# Mutating a nanobody against an Aliarcobacter butzleri cupin

The target is a cupin domain-containing protein from Aliarcobacter butzleri.

Target sequence: MFKNEKIKIEKIVSNGQKSPDNFWYEQEESEYILLLEGFAILQFEDFEVELKKGDCLNIKAFQKHRVKFTSLDEPTIWFAVFY

Starting nanobody: EVQLVESGGGLVQPGGSLRLSCAASGRTSGLDAMGWFRQAPGQEREFVALIRLSSGYTDYSDSAKGRFTISRDNAKNTVYLQMNSLKPEDTGVYFCAANYHHLSAEFYWGQGTQVTVSS

Backbone model:
């Protein structure tokens, strides 16, 4: 993990976990993510995004989201920058 | 791995108040958030409240807004849930939860503390 007053950079691993039912994350930072391995589905209030290796996405500050699915048969590896 | 111990549950009359505590121990460095979920008999565990440990940012379920307040004491690795204006539908086991990162979607759970709201 890298962190200073302006940004935080993390590598995250999911092993098939998904958000609890009816639970939404909301955070004050914007977050840029890149999927390095695996597969995931992020759910937003009005749409879903499927992410595969090489896909990226920006999550805006206070944008509600949840992890609907992560791959069960291989790790899902995320690269995330919080700004 | 983080270990979570809840306390403060009990029996209370409708309209009453309770304050729950959750103490974190073990691997507490790097925790992103702590919070509370609850489970009534025969129901799925549902979100109640969450606090980001770095910033103090809070989030609440619709049922908790205006009645419940989550807070933290980072020096003690402890979070609290102040529950006011309690209703019978708030009855259930309240679980403390923690995660290191929201995208991993991996939550660590305490053993739970019973809250019963009845006349």
């Amino acid at each position: 993990m890298f962190k200073n007053e302006k940004i935080k950079i993390e590598k995250i691993v999911s092993n098939g976990q998904k958000s609890p039912d009816n639970f939404w994350y909301e955070q004050e930072e914007s977050e840029y993510i890149l999927l390095l391995e695996g597969f995931a589905i992020l759910q937003f209030e009005d749409f879903e995004v499927e992410l595969k290796k090489g896909d990226c996405l920006n999550i805006k500050a206070f944008q509600k989201h949840r992890v609907k699915f992560t791959s069960l048969d291989e790790p899902t590896i995320w690269f995330a920058v919080f700004y | 791995e983080v270990q979570l111990v809840e306390s403060g549950g009990g029996l209370v009359q409708p309209g009453g108040s309770l304050r729950l505590s959750c103490a974190a121990s073990g691997r507490t460095s790097g925790l992103d958030a702590m919070g509370w979920f609850r489970q009534a008999p025969g129901q799925e565990r549902e979100f109640v409240a969450l606090i980001r440990l770095s910033s103090g940012y809070t989030d609440y379920s619709d049922s908790a807004k205006g009645r419940f307040t989550i807070s933290r004491d980072n020096a003690k690795n402890t979070v609290y849930l102040q529950m006011n204006s309690l209703k019978p539908e708030d009855t259930g086991v309240y679980f403390c939860a923690a995660n290191y990162h929201h995208l991993s979607a991996e939550f660590y759970w305490g053993q739970g503390t019973q809250v019963t709201v009845s006349s």

All structures and outcomes here are computed predictions of the interface, and none has been checked by experiment.

## S55D

In the starting design, our first baseline, CDR2 residue S55 hydrogen bonds to the target's E28. With aspartate there, the variant ranks lower and cannot be placed on the target with confidence. A likely cause is that a hydrogen bond donor gives way to a negative charge beside an acidic side chain. S55 stays.

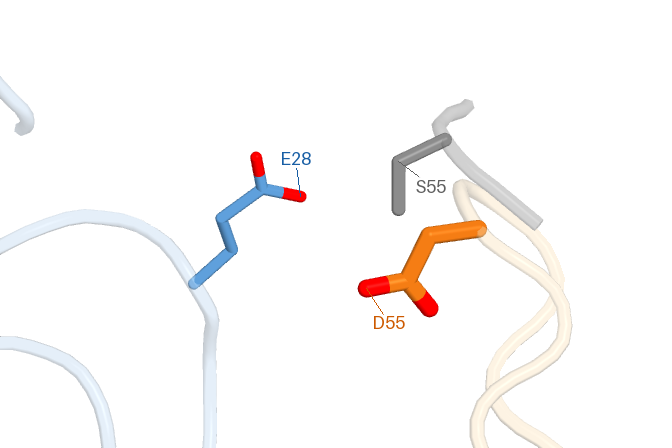
S55D beside target E28, with the old side chain in gray, the new one in orange and the target in blue. Throughout, dashed lines are the polar contacts of just the one model drawn; a bond that most other predictions lack is treated as absent in the text.

## F107L

F107, in CDR3, rests against the target's P20 and F23. Changing it to leucine leaves the ranking about where it was. L107 keeps the contact with P20 and loses the one with F23, so a smaller hydrophobic side chain seems adequate here. With no gain, the baseline keeps F107.

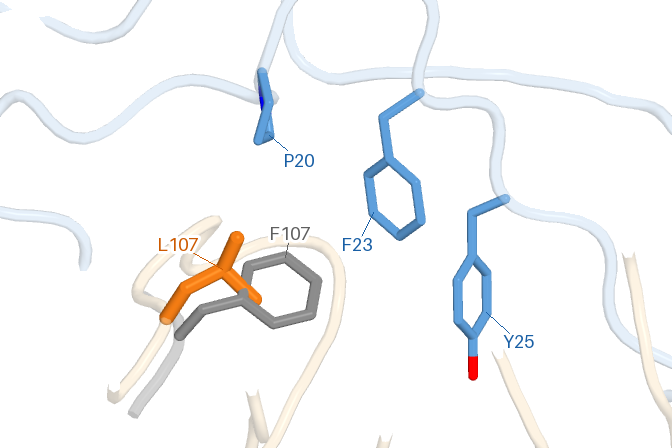
F107L with target residues P20, F23 and Y25.

## S104D

S104 of CDR3 only grazes the target's I12, V13, S14 and Q17. The aspartate variant underperforms in silico and is dropped. It has no reliable pose to inspect, but a carboxylate this close to the target may lose water without gaining a positive partner.

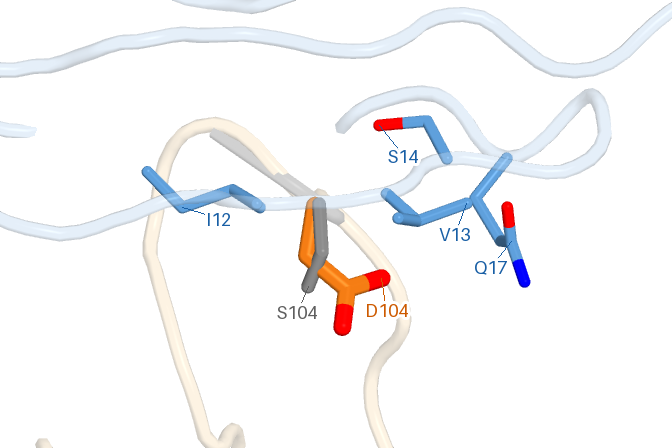
S104D with target residues I12, V13, S14 and Q17.

## S55Y

Tyrosine replaces the serine that hydrogen bonds to target E28, keeping a hydroxyl but mounting it on a large ring. The predicted effect is negative, and the binding pose is uncertain. Since aspartate also ranks lower, this position may need a small, neutral side chain. Serine is retained.

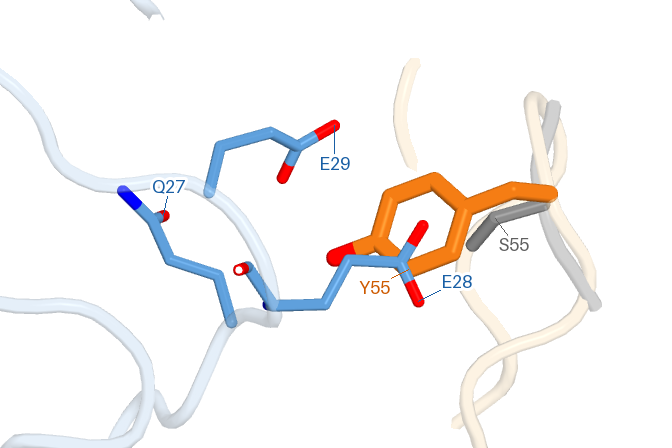
S55Y laid onto the earlier design's pose, with target residues Q27, E28 and E29.

## H101Q

CDR3's H101 hydrogen bonds to the target's E10 and lies against its I12 and F82. With glutamine instead, the variant outperforms the baseline in silico and takes its place.

Q101 still touches I12 and now hydrogen bonds to the backbone of target K11. Nearby, binder S104 gains a backbone hydrogen bond to target S14, while binder H102 stops packing against target Q27. The flexible amide may let CDR3 settle more closely along this target strand.

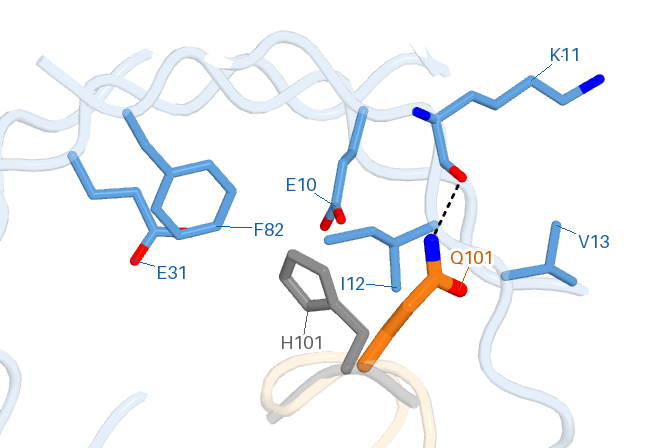
H101Q with target residues including E10, K11, I12 and F82.

## Y57R

In the new baseline, Y57 of CDR2 leans on the target's E28 and F62. Substituting arginine gives a poorer predicted binder, so Y57 stays. R57 forms a salt bridge with target E26, hydrogen bonds to its backbone, and packs against both E26 and F62. These contacts look favorable and do not explain the drop.

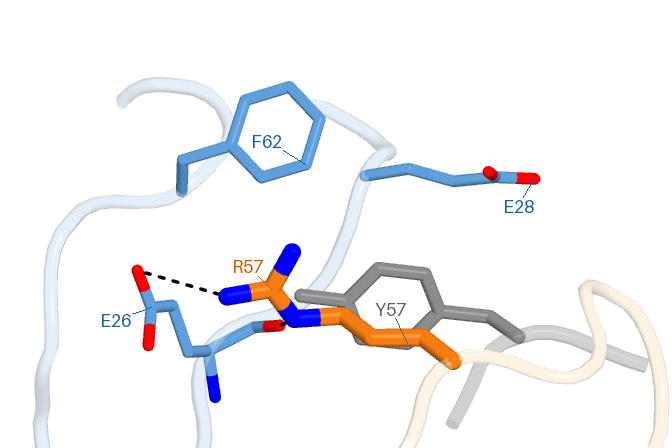
Y57R with target residues E26, E28 and F62.

## R52Q

R52, also in CDR2, makes only glancing contact with target residues Y25 through E28 in this baseline. A glutamine here ranks about the same and is not adopted. Q52 sits against Y25 and Q27 and hydrogen bonds to the backbone of E26, which may just offset the loss of a positive charge near an acidic loop.

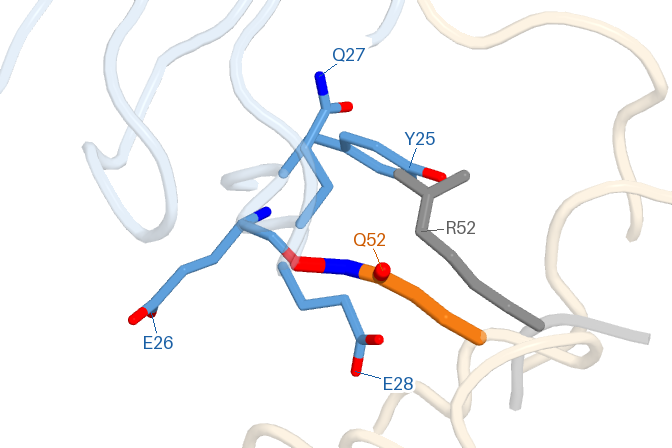
R52Q with target residues Y25, E26, Q27 and E28.

## A105F

A105 in CDR3 nestles against the target's Q17, K18 and V67. With phenylalanine in its place, the variant is predicted to bind far worse, and no dependable pose emerges. A space that suits a methyl group probably cannot hold a ring without displacing the loop. The baseline keeps alanine.

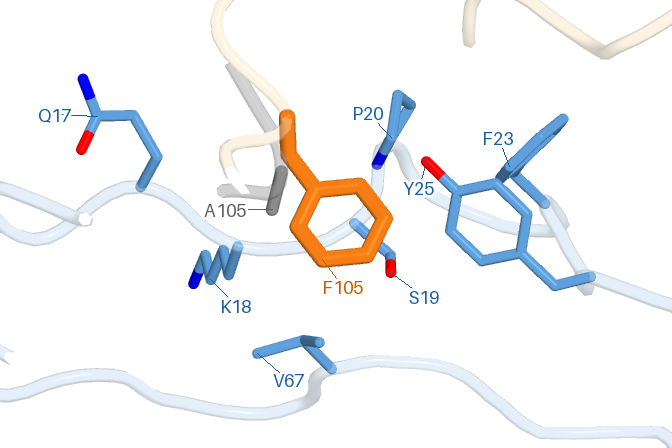
A105F among target residues including Q17, K18 and V67.

## F107D

This mutation puts aspartate where the binder's F107 meets target P20 and F23. The variant ranks far lower and is discarded. Its placement on the target is uncertain, but the chemistry suggests a reason: proline and phenylalanine offer a nonpolar surface, which a short, charged side chain covers poorly.

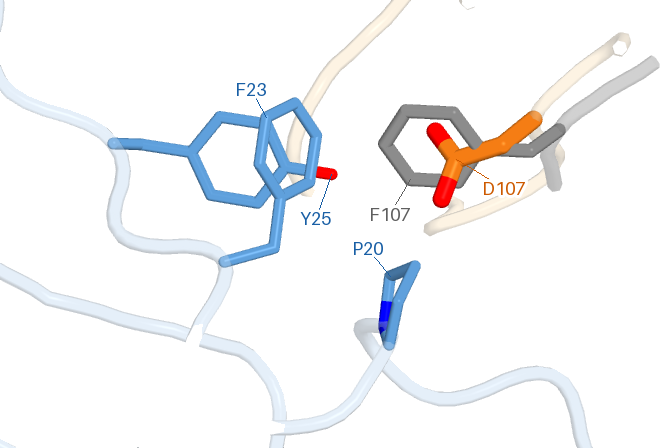
F107D with target residues P20, F23 and Y25.

## F107Y

Tyrosine adds a hydroxyl to the same ring that lies against target P20 and F23. The predicted effect is positive, making H101Q+F107Y the baseline. Y107 touches the same two residues, so the contacts alone do not account for the gain. Perhaps the ring preserves the nonpolar packing while the hydroxyl suits an edge exposed to water.

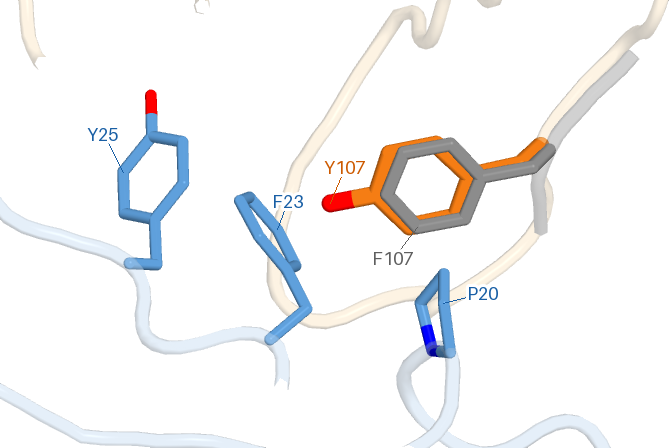
F107Y with target residues P20, F23 and Y25.

## N99V

N99, near the start of CDR3, has no consistent contact with the target. Mutating it to valine yields a better predicted binder, and the baseline becomes N99V+H101Q+F107Y.

V99 makes no lasting contact either, but binder H102 gains a hydrogen bond to target Q27. The effect is presumably indirect: a beta-branched residue restricts the backbone and may help hold the loop in a useful shape.

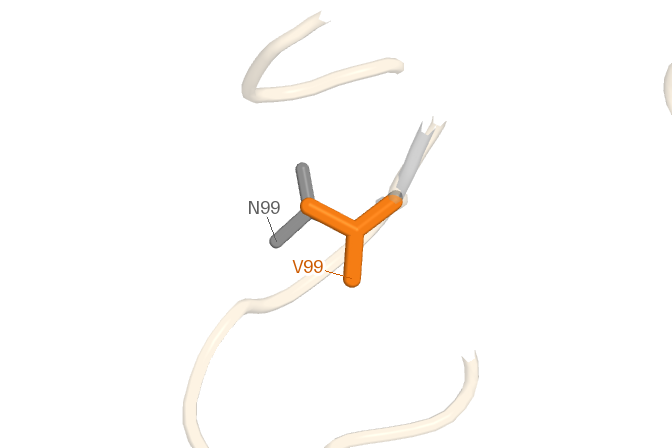
N99V, with no target residue close enough to be drawn.

## Y57R in the N99V+H101Q+F107Y background

Binder Y57 now hydrogen bonds to target E26 as well as touching E28 and F62. In this setting, arginine ranks about level with the baseline and is not kept.

R57 preserves the packing and trades the hydrogen bond for a salt bridge. Binder D32 loses its hydrogen bond to target Y25, while binder R52 no longer sits near the like charge of target K8. These changes may cancel out. The same mutation ranked lower earlier, so its effect appears to depend on the background.

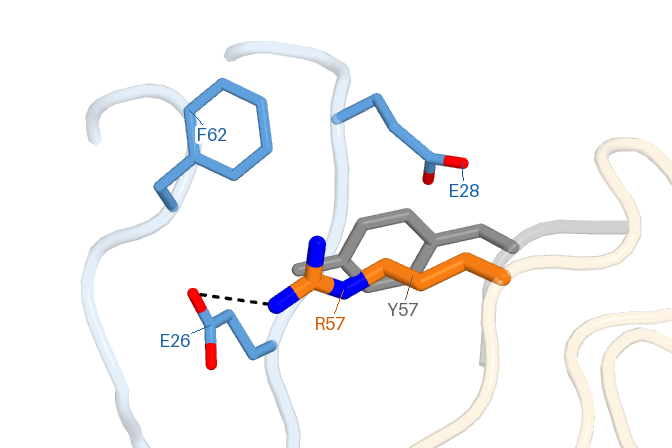
Y57R beside target residues E26, E28 and F62.

## R52Q in the N99V+H101Q+F107Y background

Binder R52 now forms salt bridges with target E28 and E29 and a hydrogen bond with Y25, though it also lies near the target's positive K8. Switching to glutamine is again roughly neutral in silico, and R52 stays.

Q52 packs against target Y25 and Q27 and bonds to the E26 backbone. The binder's D32 and S55 lose their hydrogen bonds to target Y25 and E28, respectively. The new contacts and relief from K8 may balance the losses.

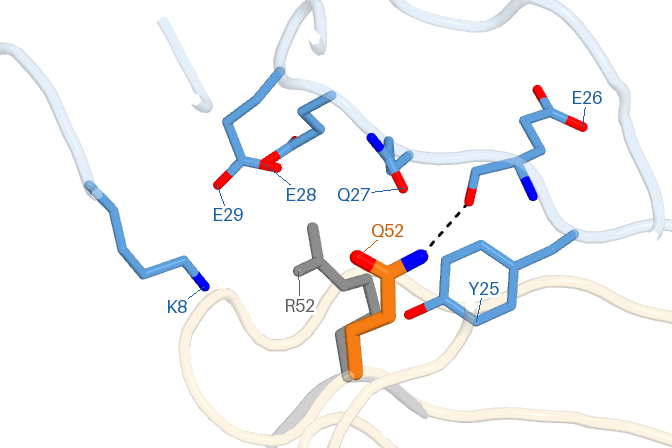
R52Q with target K8 and residues Y25 through E29.

## Y57T

Threonine removes the binder ring that contacts target E28 and F62 and hydrogen bonds to E26. Predicted binding is essentially unchanged, so the baseline stands. T57 hydrogen bonds to E28 instead, and binder L50 picks up a contact with target F23, although binder D32 loses its bond to target Y25. The ring appears dispensable in this background.

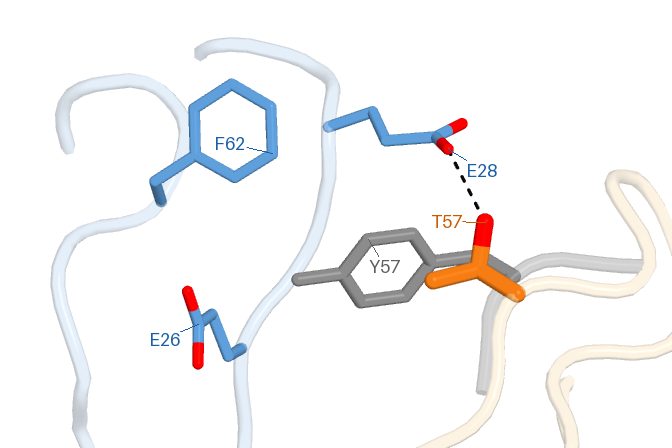
Y57T with target residues E26, E28 and F62.

## S104D in the N99V+H101Q+F107Y background

Aspartate replaces binder S104, which now has a backbone hydrogen bond to target S14. The variant underperforms by a wide margin in silico and is rejected.

D104 only skims the target, and the S14 bond disappears. Binder Q101 also loses its packing against target E10 and its bond to the K11 backbone, and binder H102 loses contact with target F82. The charge seems to push CDR3 off the strand, which would fit the earlier S104D result too.

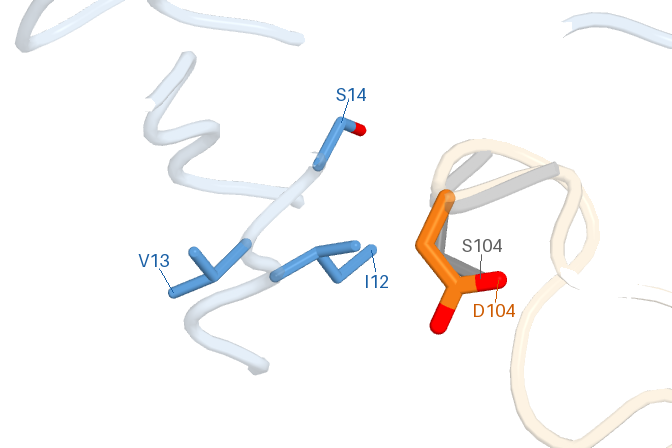
S104D with target residues I12, V13 and S14.

## A105E

Glutamate brings length and charge to the spot where binder A105 meets target Q17, K18 and V67. The predicted effect is strongly negative, so alanine remains.

E105 keeps those neighbors and adds a hydrogen bond to target S19, but the surrounding loop suffers. The binder's L103, S104 and E106 lose contacts with target E31, S14 and Q17, respectively. Taken with A105F, this suggests there is little room for a large side chain, polar or not.

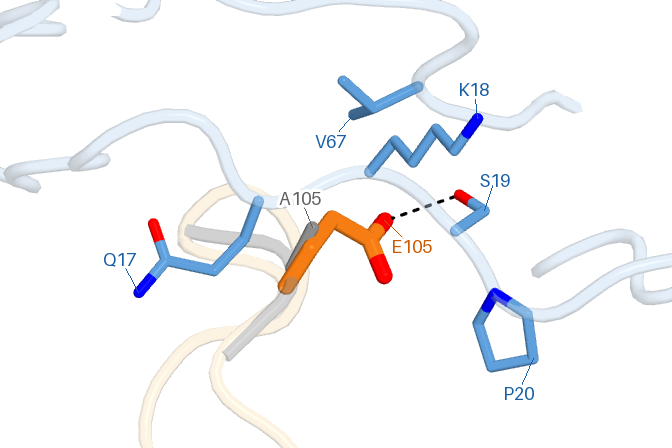
A105E with target residues Q17, K18, S19, P20 and V67.

## L103Y

L103 of CDR3 sits against the target's I12, E31 and W78 and makes a backbone hydrogen bond to S14. The tyrosine variant is a far poorer predicted binder and is set aside.

Y103 keeps those contacts, reaches target I33, L42 and H65, and hydrogen bonds to E31. Meanwhile, binder Q101 loses its packing against target E10 and its bond to the K11 backbone. The added contacts may reflect crowding that shifts the rest of the loop.

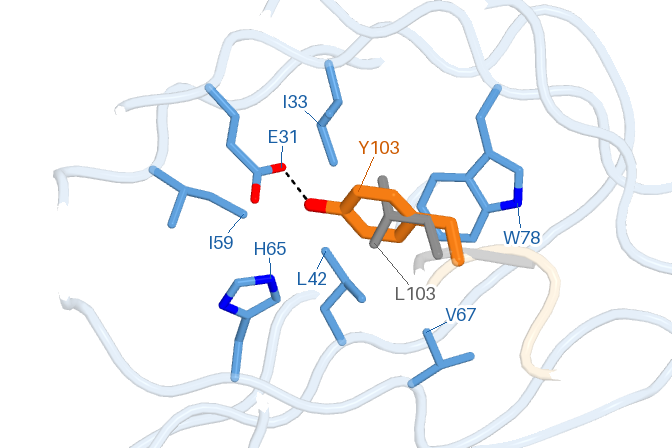
L103Y among target residues including E31, I33, L42, H65 and W78.

## L103Q

Glutamine is polar but close in size to the leucine that touches target I12, E31 and W78. This variant ranks on a par with the baseline, which keeps L103. Q103 packs against target I12, I33 and W78 without the backbone bond to S14, and binder H102 loses its packing against target H65. Set beside L103Y, this suggests that size matters more than polarity here.

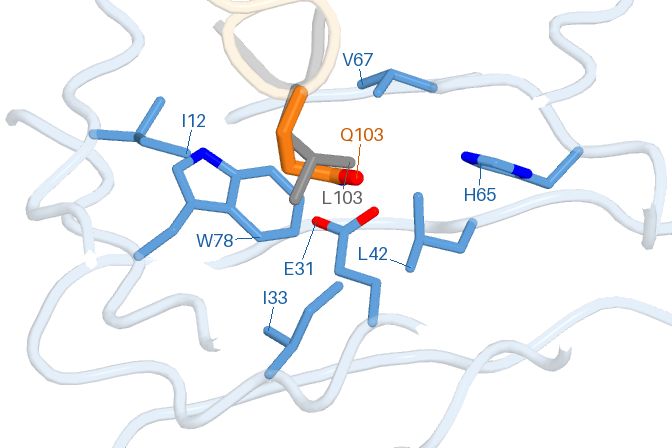
L103Q among target residues including I12, E31, I33 and W78.

## N99V+H101Q+F107Y

The best design overall is N99V+H101Q+F107Y, with all its mutations in CDR3. It ranks far higher than the starting nanobody, and its interface is predicted with confidence.

Final sequence: EVQLVESGGGLVQPGGSLRLSCAASGRTSGLDAMGWFRQAPGQEREFVALIRLSSGYTDYSDSAKGRFTISRDNAKNTVYLQMNSLKPEDTGVYFCAAVYQHLSAEYYWGQGTQVTVSS

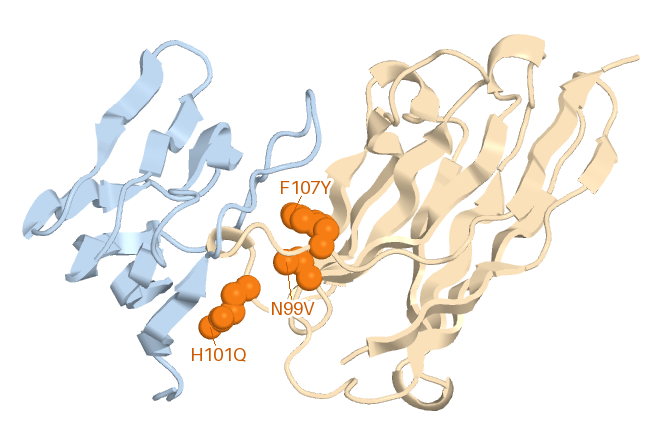
The final complex, with the target in pale blue, the binder in pale orange and the mutated side chains as orange spheres.

## What this target wants from a binder

The predictions favor an interface carried by a closely fitted CDR3. Glutamine at binder position 101 hydrogen bonds to target E10 and the K11 backbone, and positions 103 and 104 make backbone bonds to target S14. Binder H102 bonds to target Q27, E31 and H65, though no mutation tests its importance. Position 103 suits a medium side chain such as leucine or glutamine, 104 a neutral serine, and 105 a small alanine. Valine at 99 appears to support the loop indirectly.

The target's P20 and F23 call for nonpolar cover. Tyrosine ranks highest of the residues tried at binder position 107, with framework residues F37, F47 and W109 sharing the patch. CDR2 faces the target's acidic E26, E28 and E29 and is partly tolerant: position 52 accepts glutamine, and 57 accepts threonine or arginine in the final background, while 55 favors serine over aspartate or tyrosine.

The predictions argue against acidic residues at binder positions 55, 104, 105 and 107, and against bulky rings at 55, 103 and 105. Extra contacts at one position do not guarantee better predicted binding, especially when CDR3 loses its hydrogen bonds to the target strand running from E10 to S14.